# Designing a minibinder against a cytochrome b5 domain protein

A lone tryptophan sits among tyrosines and phenylalanines at the site examined here. It belongs to the target, a cytochrome b5 heme-binding domain-containing protein from seed plants (Spermatophyta). The binder is a helical protein of 94 residues.

Target sequence: MSGEDEEDETYAEETEEDETKKDEQAEQPAEEPLPDKEMTLEELKEFDGSDPSKPIYLAIKGRVYDVTVGKDFYEPGGPYHLFAGKDCSRALAKVSKIESDIVGNLDGLDERALGVLGEWEKRYKARYPLVARLV

Starting binder: NRKKEEEERERIKKELKKIFELIEKNPEEGEKELEKLAEENSSERILSLILSKAEQEPRVSLRLLRKLFKMAGFPRPFYLLAVQDLEAARRAAQ

In silico complex, binder last:
Amino acid sequence: MSGEDEEDETYAEETEEDETKKDEQAEQPAEEPLPDKEMTLEELKEFDGSDPSKPIYLAIKGRVYDVTVGKDFYEPGGPYHLFAGKDCSRALAKVSKIESDIVGNLDGLDERALGVLGEWEKRYKARYPLVARLV
Amino acid sequence: NRKKEEEERERIKKELKKIFELIEKNPEEGEKELEKLAEENSSERILSLILSKAEQEPRVSLRLLRKLFKMAGFPRPFYLLAVQDLEAARRAAQ
Repeated sequence: MSGEDEEDETYAEETEEDETKKDEQAEQPAEEPLPDKEMTLEELKEFDGSDPSKPIYLAIKGRVYDVTVGKDFYEPGGPYHLFAGKDCSRALAKVSKIESDIVGNLDGLDERALGVLGEWEKRYKARYPLVARLV
Repeated sequence: NRKKEEEERERIKKELKKIFELIEKNPEEGEKELEKLAEENSSERILSLILSKAEQEPRVSLRLLRKLFKMAGFPRPFYLLAVQDLEAARRAAQ
């Protein structure tokens, strides 16, 4: 019953514990106020990278981020293109690429999943411009 | 410009393919070359190319993959998502 503990646990153990503290210290930017610009999910879909003349957007917890500088991941053919133009909140909280999880609904998620979502959110805030609030 | 960026991406793809062939024959040397490629180029781009072919190229060690994610500044859960993809690809190749 314990034959399933090999690779993921090994990786985690190679990552010494003090990385968590270092990450915390290095990655806590001040929160930005919500922008005045509003965007619907329907409008957001237009920024999925299919039109290379447009930026690529995605949304997390009601905030729309411009992820164009990360286009290697989010453009068509990229490994995370499935998130482009969508509300990724639930999928990121669950660490999931399942299509039905690529929605904004967080109902039923426990504190651990919401904490994971917070980790994603901190990084997106640090790396990508906030361009709209989702309505 | 886009044309120059596309040429650079194709150059990196070709180098990456040679490195994967080297990893298959000599993992230690191949992974050293992969790390060097990521240091000399965009580590984010290298990662995107590795992950785009995960079901076909599951050869990169998890230790090196984690290092590449750290170099690119991705949060830990992004690495965990990629590990799920690579593990699934590895099982499918069996």

Every structure and binding outcome here comes from prediction, and nothing has been measured. Initially, binder helix 3 lies against target Asp72, Phe73 and Pro79, while helix 5 meets target Tyr80, Val95, Lys97 and that tryptophan, Trp120. Each candidate carries substitutions in the binder and is compared with the baseline, the best design so far.

## Serine 48 to asparagine and lysine 70 to arginine

With Asn48 and Arg70 together, predicted affinity is far lower. Binder Ser48, in helix 3, rests against target Asp72, Phe73 and Pro79, whereas binder Lys70, in helix 4, has no consistent partner. The candidate cannot be placed reliably on the target. A larger polar group may crowd position 48, but the two effects cannot be separated.

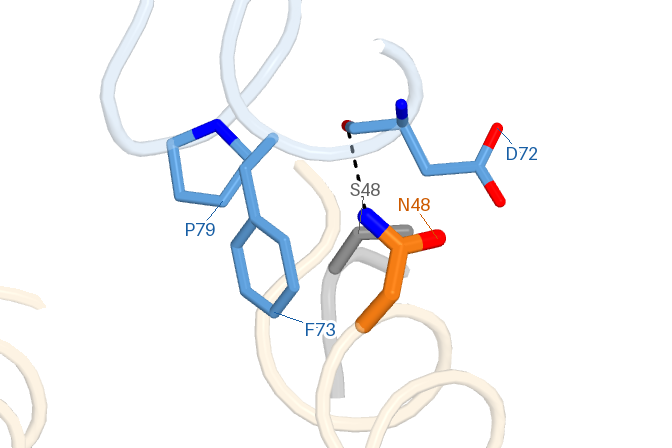
Serine 48 to asparagine beside target Asp72, Phe73 and Pro79, with the old side chain gray, the new one orange and target residues blue. The close-ups each come from a single predicted structure, whose polar contacts are dashed; the text follows the consensus of the predictions, so the two can differ.

## Phenylalanine 78 to glutamate

Glutamate at 78 lowers predicted affinity. The original phenylalanine, in helix 5, lies against target Tyr80 and Trp120 and shares a backbone hydrogen bond with the former. No dependable complex emerges after the substitution, plausibly because a carboxylate loses the ring contacts and is costly to shield from water.

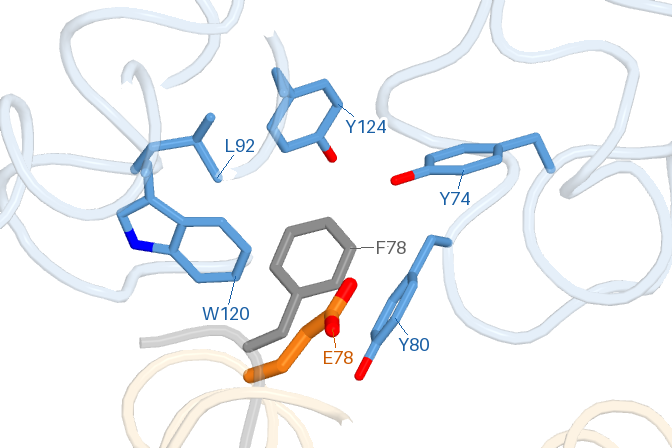
Phenylalanine 78 to glutamate among target Tyr74, Tyr80, Leu92, Trp120 and Tyr124.

## Arginine 66 to tyrosine, phenylalanine 74 to tryptophan, proline 77 to phenylalanine and alanine 82 to phenylalanine

Predicted affinity falls sharply with these four aromatic substitutions. In the baseline, binder Arg66 meets target Tyr11, binder Phe74 meets target Phe73, binder Pro77 sits against target Trp120 and its neighbours, and binder Ala82 grazes target Tyr80. The candidate's placement is uncertain. The added bulk may not fit, though no single ring can be blamed.

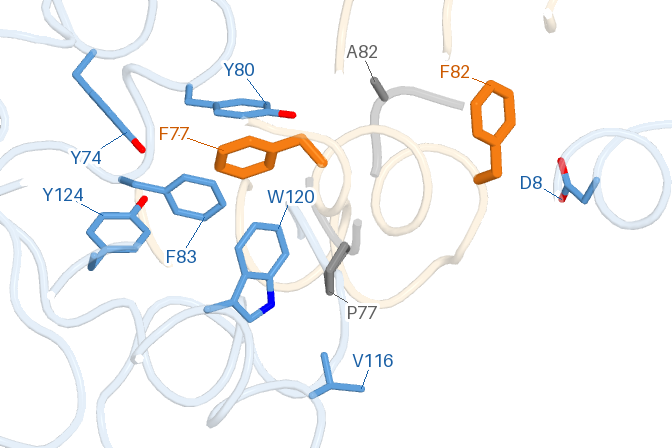
Proline 77 and alanine 82 to phenylalanine, overlaid on the earlier pose near target Tyr80, Phe83, Val116 and Trp120.

## Proline 77 to glycine

Glycine at 77 gives lower predicted affinity. Near the start of helix 5, the proline ring contacts target Val116, Glu119 and Trp120, while glycine only brushes target Val95 and Trp120. Lost surface and a looser backbone may account for the cost in this sequence background.

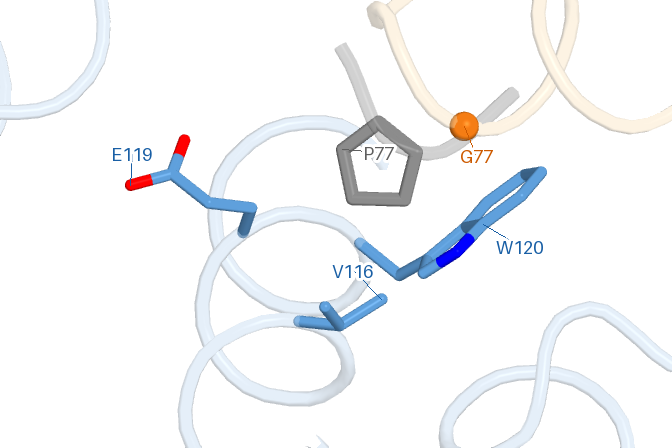
Proline 77 to glycine beside target Val116, Glu119 and Trp120.

## Arginine 66 to glutamate, lysine 70 to asparagine, phenylalanine 74 to tyrosine and aspartate 85 to proline

This combination also has lower predicted affinity. Binder Glu66 loses the contact with target Tyr11, binder Tyr74 only skims target Phe73, and binder Pro85 gives up a salt bridge to target Lys97. Position 70 remains unengaged. The binder moves and gains some contacts elsewhere, but the losses, or proline's strain on helix 5, may outweigh them.

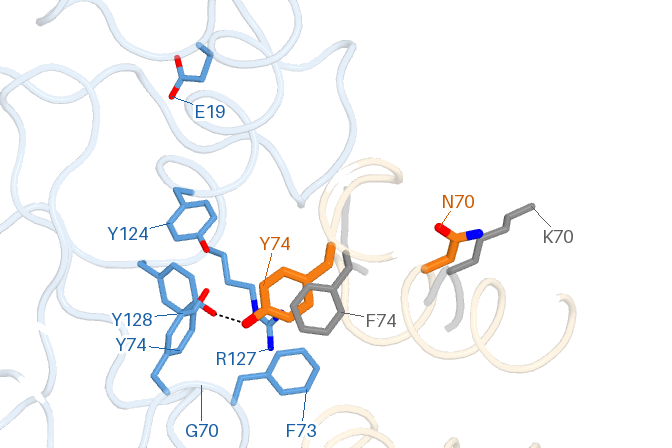
Phenylalanine 74 to tyrosine and lysine 70 to asparagine, with target residues including Phe73, Tyr74, Tyr124 and Arg127.

## Serine 48 to alanine

Alanine at 48 raises predicted affinity. It touches the same target residues as serine, Asp72, Phe73 and Pro79, so the contacts alone do not explain the gain. Alanine favors a helix and avoids burying a hydroxyl beside a nonpolar ring, and either property could help. Ala48 enters the baseline.

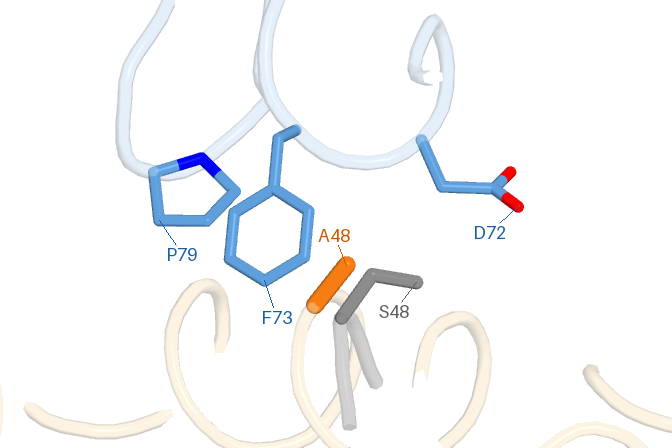
Serine 48 to alanine against target Asp72, Phe73 and Pro79.

## Tyrosine 79 to isoleucine

Predicted affinity is lower with isoleucine at 79. The tyrosine, in helix 5, makes a glancing contact with target Tyr11 that isoleucine does not maintain. So faint a contact explains little, and the branched side chain may simply suit this helix less well.

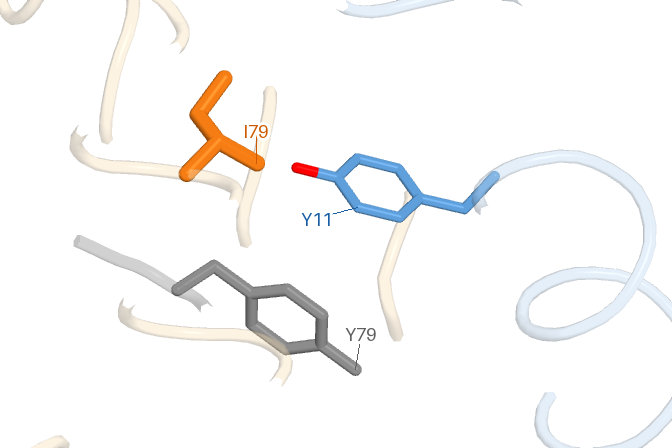
Tyrosine 79 to isoleucine near target Tyr11.

## Lysine 70 to tyrosine

Tyrosine at 70 leaves predicted affinity essentially unchanged. In this baseline the lysine leans on target Tyr11. Tyrosine spreads across target Thr10, Tyr11 and Glu14 and adds a backbone hydrogen bond to Tyr11. More contact with this acidic stretch brings no evident benefit, and binder Lys70 stays.

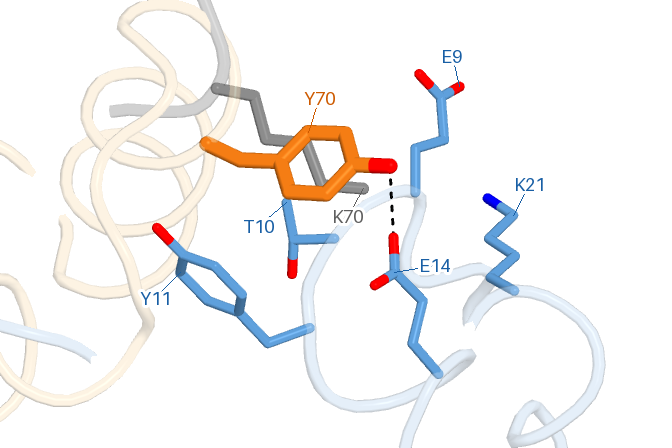
Lysine 70 to tyrosine with target Glu9, Thr10, Tyr11, Glu14 and Lys21.

## Alanine 48 to tryptophan, serine 52 to glutamine, phenylalanine 69 to tyrosine and alanine 72 to glutamine

Enlarging these four side chains makes predicted affinity far lower. Binder Ala48 fits against target Asp72, Phe73 and Pro79, while the other three original residues make only marginal contact. The candidate has no trustworthy bound arrangement. Crowding by tryptophan is a reasonable suspicion, but it is not tested alone.

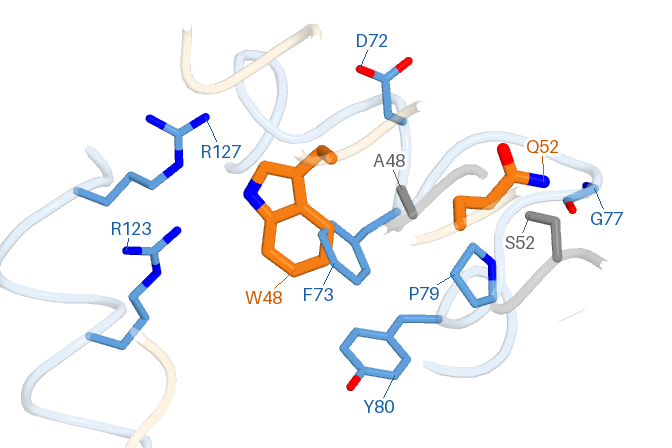
Alanine 48 to tryptophan and serine 52 to glutamine, overlaid on the earlier pose near target Asp72, Phe73, Gly77 and Pro79.

## Leucine 81 to methionine and leucine 86 to arginine

Met81 and Arg86, both in helix 5, give higher predicted affinity. Methionine keeps leucine's contacts with target Tyr80, Phe83, Val95, Lys97 and Trp120 and also reaches target Ser96. Its flexible chain may fit this largely nonpolar pocket better. Position 86 has no lasting partner before or after, though an indirect contribution is possible. Both substitutions are carried forward.

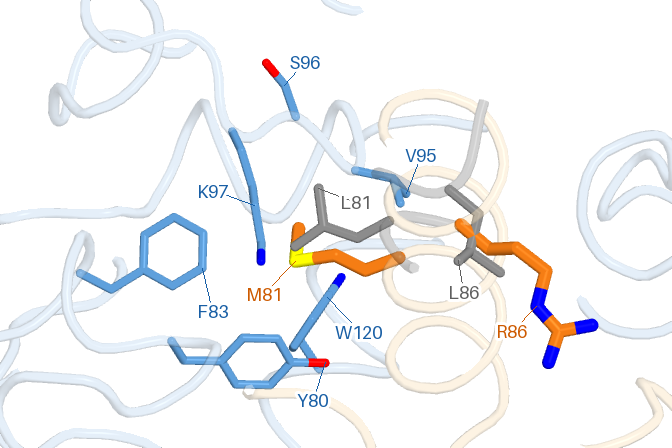
Leucine 81 to methionine and leucine 86 to arginine, with target Tyr80, Phe83, Val95, Ser96, Lys97 and Trp120.

## Proline 77 to glycine, alongside Ala48, Met81 and Arg86

On this baseline, predicted affinity with Gly77 is far lower. Proline's contacts with target Val116, Glu119 and Trp120 again give way to faint ones with target Val95 and Trp120. The binder also moves, and its Arg66 and Arg76 leave target Tyr11, which may add to the penalty.

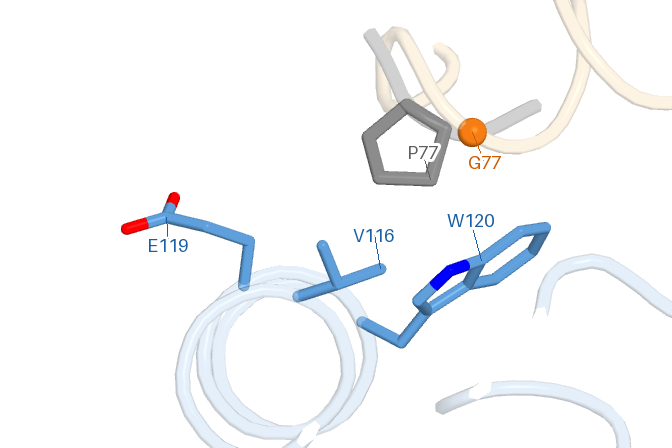
Proline 77 to glycine next to target Val116, Glu119 and Trp120.

## Glutamate 55 to methionine

Predicted affinity rises with methionine at 55. The glutamate, in helix 3, holds no regular contact, but methionine reaches target Pro79 and Tyr80, whose rings suit a nonpolar partner. The binder also resettles: its Glu44 leaves target Phe73 and gains contacts with target Val69, Arg127 and Tyr128, while its Arg45 loses a salt bridge to target Asp72. The gain may reflect both the new packing and the movement. Met55 joins the baseline.

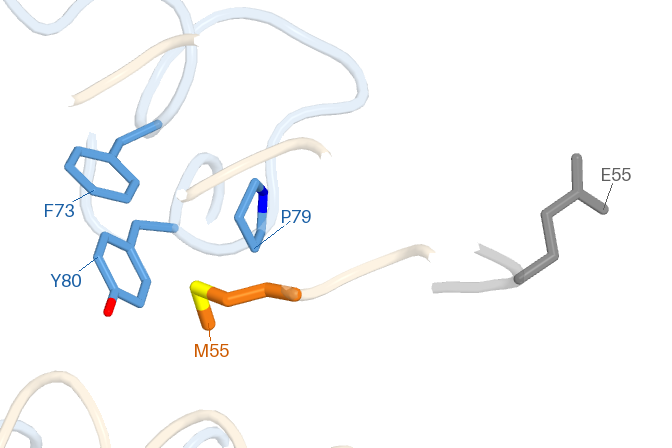
Glutamate 55 to methionine near target Phe73, Pro79 and Tyr80, with the old binder overlaid on the new pose.

## Alanine 72 to histidine

Histidine at 72 makes little difference to predicted affinity. Either residue, at the end of helix 4, forms a backbone hydrogen bond to target Arg123, which needs no particular side chain. Binder Gly73 loses its own bond to that arginine without evident net cost. The baseline keeps alanine.

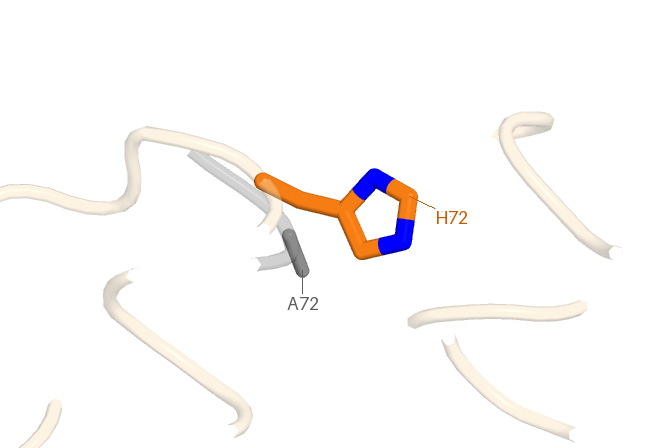
Alanine 72 to histidine, with the old binder overlaid on the new pose and no target residue near enough to draw.

## Alanine 48 to methionine and serine 52 to lysine

Together, Met48 and Lys52 lower predicted affinity. Methionine retains alanine's contacts with target Gly70 and Phe73. Lysine trades serine's hydrogen bond to the backbone of target Asp72 for a salt bridge with that residue. Among other changes, binder Gln56 loses its hydrogen bond to target Gly77. Longer side chains may disturb the close seating of helix 3, though neither is isolated.

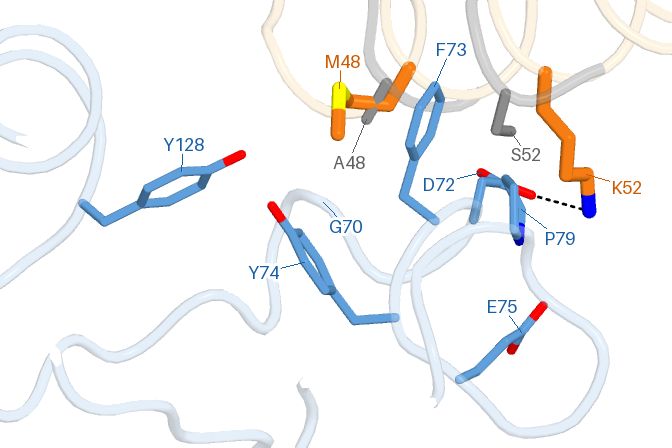
Alanine 48 to methionine and serine 52 to lysine near target Gly70, Asp72, Phe73 and Pro79.

## Arginine 66 to lysine

Predicted affinity holds about level with lysine at 66. The arginine, in helix 4, now just grazes target Asp18. Lysine keeps the positive charge and settles against target Tyr11, as do binder Lys70 and Arg76. Extra contact with that tyrosine again shows no advantage, and the baseline stands.

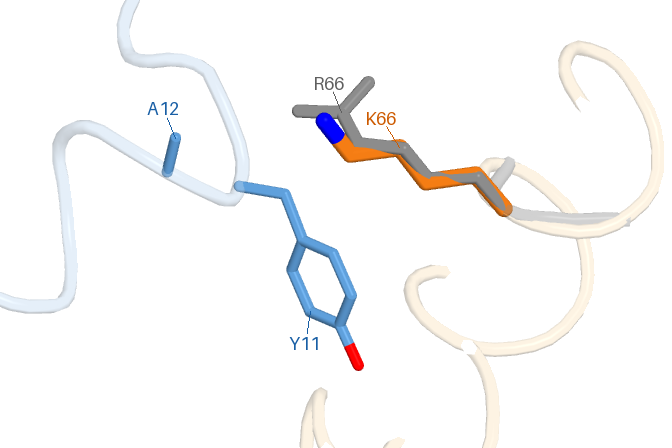
Arginine 66 to lysine near target Tyr11 and Ala12, with the old binder overlaid on the new pose.

## Leucine 49 to phenylalanine

Phenylalanine at 49 brings a large drop in predicted affinity. Both side chains touch target Asp72 from helix 3, but the binder is displaced. Despite some new contacts, its Ser52, Pro75 and Pro77 part from target Phe73, Arg123 and Glu119, respectively. The rigid ring may fit only at the expense of the wider interface.

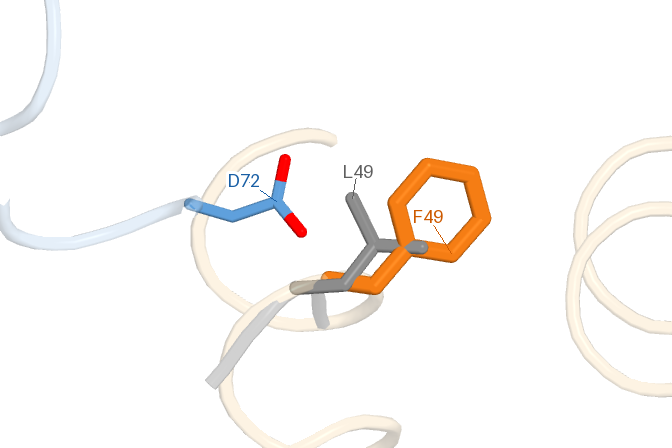
Leucine 49 to phenylalanine beside target Asp72.

## Proline 77 to alanine

With alanine at 77, predicted affinity is about the same. Alanine gives up target Val116 and Glu119 but stays against target Trp120. The proline ring therefore appears dispensable here, and a methyl group may supply enough packing. Proline remains in the baseline.

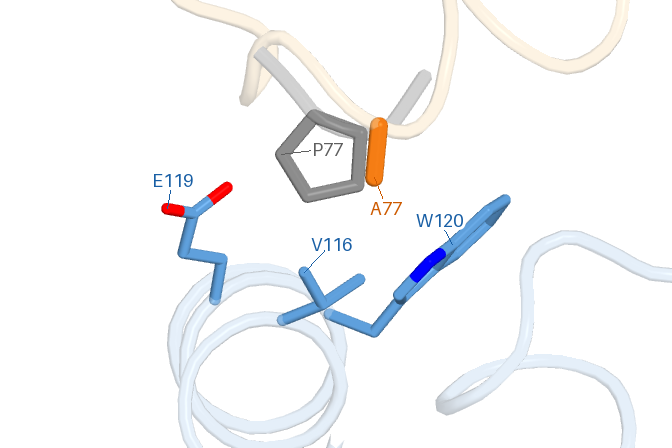
Proline 77 to alanine beside target Val116, Glu119 and Trp120.

## Glutamine 56 to methionine and phenylalanine 74 to glycine

Predicted affinity is much lower for Met56 with Gly74. In helix 3, methionine cannot replace glutamine's hydrogen bond to the backbone of target Gly77 and only brushes target Val95. In the binder's loop, glycine loses phenylalanine's contacts with target Phe73 and Arg123. The binder adopts a different orientation, and either loss could be responsible.

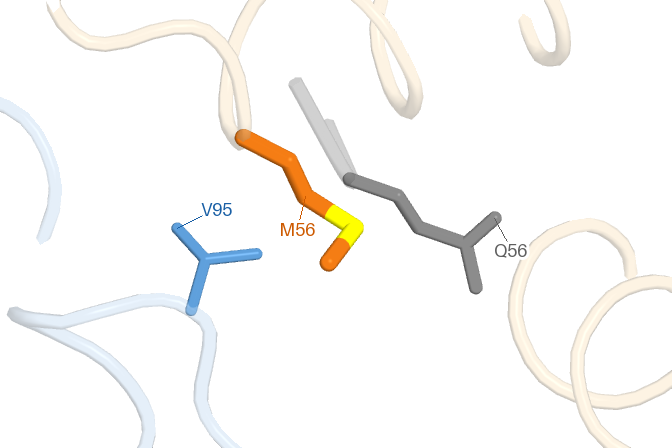
Glutamine 56 to methionine near target Val95, with the old binder overlaid on the new pose.

## Leucine 64 to lysine, alanine 72 to histidine, proline 77 to glycine and alanine 89 to lysine

These four substitutions yield higher predicted affinity, and all are kept. Neither position 64 nor 89 engages the target consistently, before or after. Binder His72 preserves the backbone bond to target Arg123, and binder Gly77 exchanges proline's packing for light contact with target Tyr80, Val95 and Trp120. Nearby, binder Pro75 now meets target Trp120, and binder Arg76 meets target Tyr11, although it also approaches the like-charged target Arg112.

Alone, Gly77 lowers predicted affinity on two earlier baselines and His72 is neutral. Binder Pro75 may compensate for the missing ring, and the lysines may complement an acidic target at a distance, but the contacts do not settle the cause.

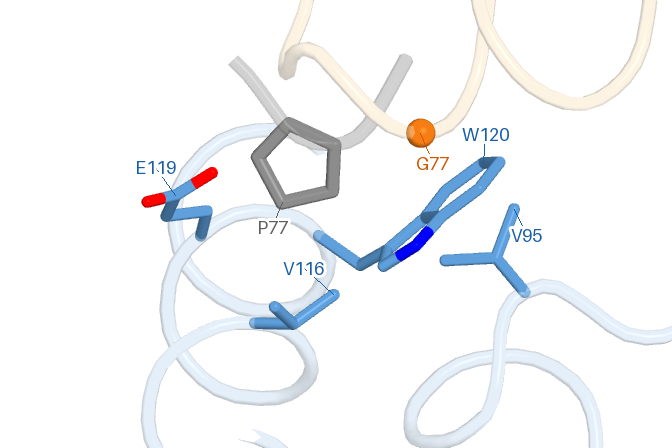
Proline 77 to glycine with target Val95, Val116, Glu119 and Trp120.

## The resulting design

That last candidate is the best overall, with a confidently modelled interface and far higher predicted affinity than the start. It carries serine 48 to alanine, glutamate 55 to methionine, leucine 64 to lysine, alanine 72 to histidine, proline 77 to glycine, leucine 81 to methionine, leucine 86 to arginine and alanine 89 to lysine.

Final binder: NRKKEEEERERIKKELKKIFELIEKNPEEGEKELEKLAEENSSERILALILSKAMQEPRVSLRKLRKLFKMHGFPRGFYLMAVQDREAKRRAAQ

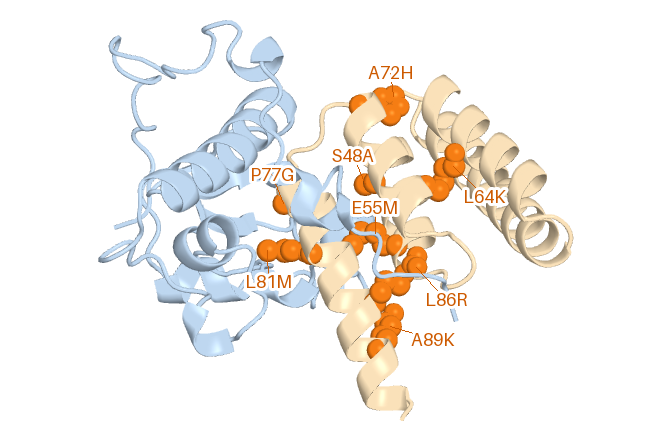
The whole final complex, with the target pale blue, the binder pale orange and side chains that differ from the start as orange spheres.

## What this target wants from a binder

The predictions favor a closely seated helix 3 over target Phe73, Pro79 and Tyr80. A small alanine at binder position 48 and a flexible, nonpolar methionine at 55 have the clearest support, since each helps alone. Leucine is preferred to phenylalanine at 49. Binder Ser52 and Gln56 supply hydrogen bonds to the target backbone, although neither is tested separately.

Around target Trp120, the predictions favor an aromatic ring at binder position 78 and methionine at 81, the latter tested only with Arg86. The binder's loop adds nonpolar packing through Phe74 and Pro75. Proline or alanine serves at 77, while glycine is favored only in the final combination. Charged pairs border this core, joining binder Glu44 to target Arg123 and Arg127, and binder Asp85 to target Lys97.

The predictions discourage glutamate at 78, isoleucine at 79, and combinations that enlarge positions 48 and 52, add several bulky rings or remove both Gln56 and Phe74. Extra contact with target Tyr11 offers no predicted gain by itself, so a close fit on the central aromatic surface deserves priority.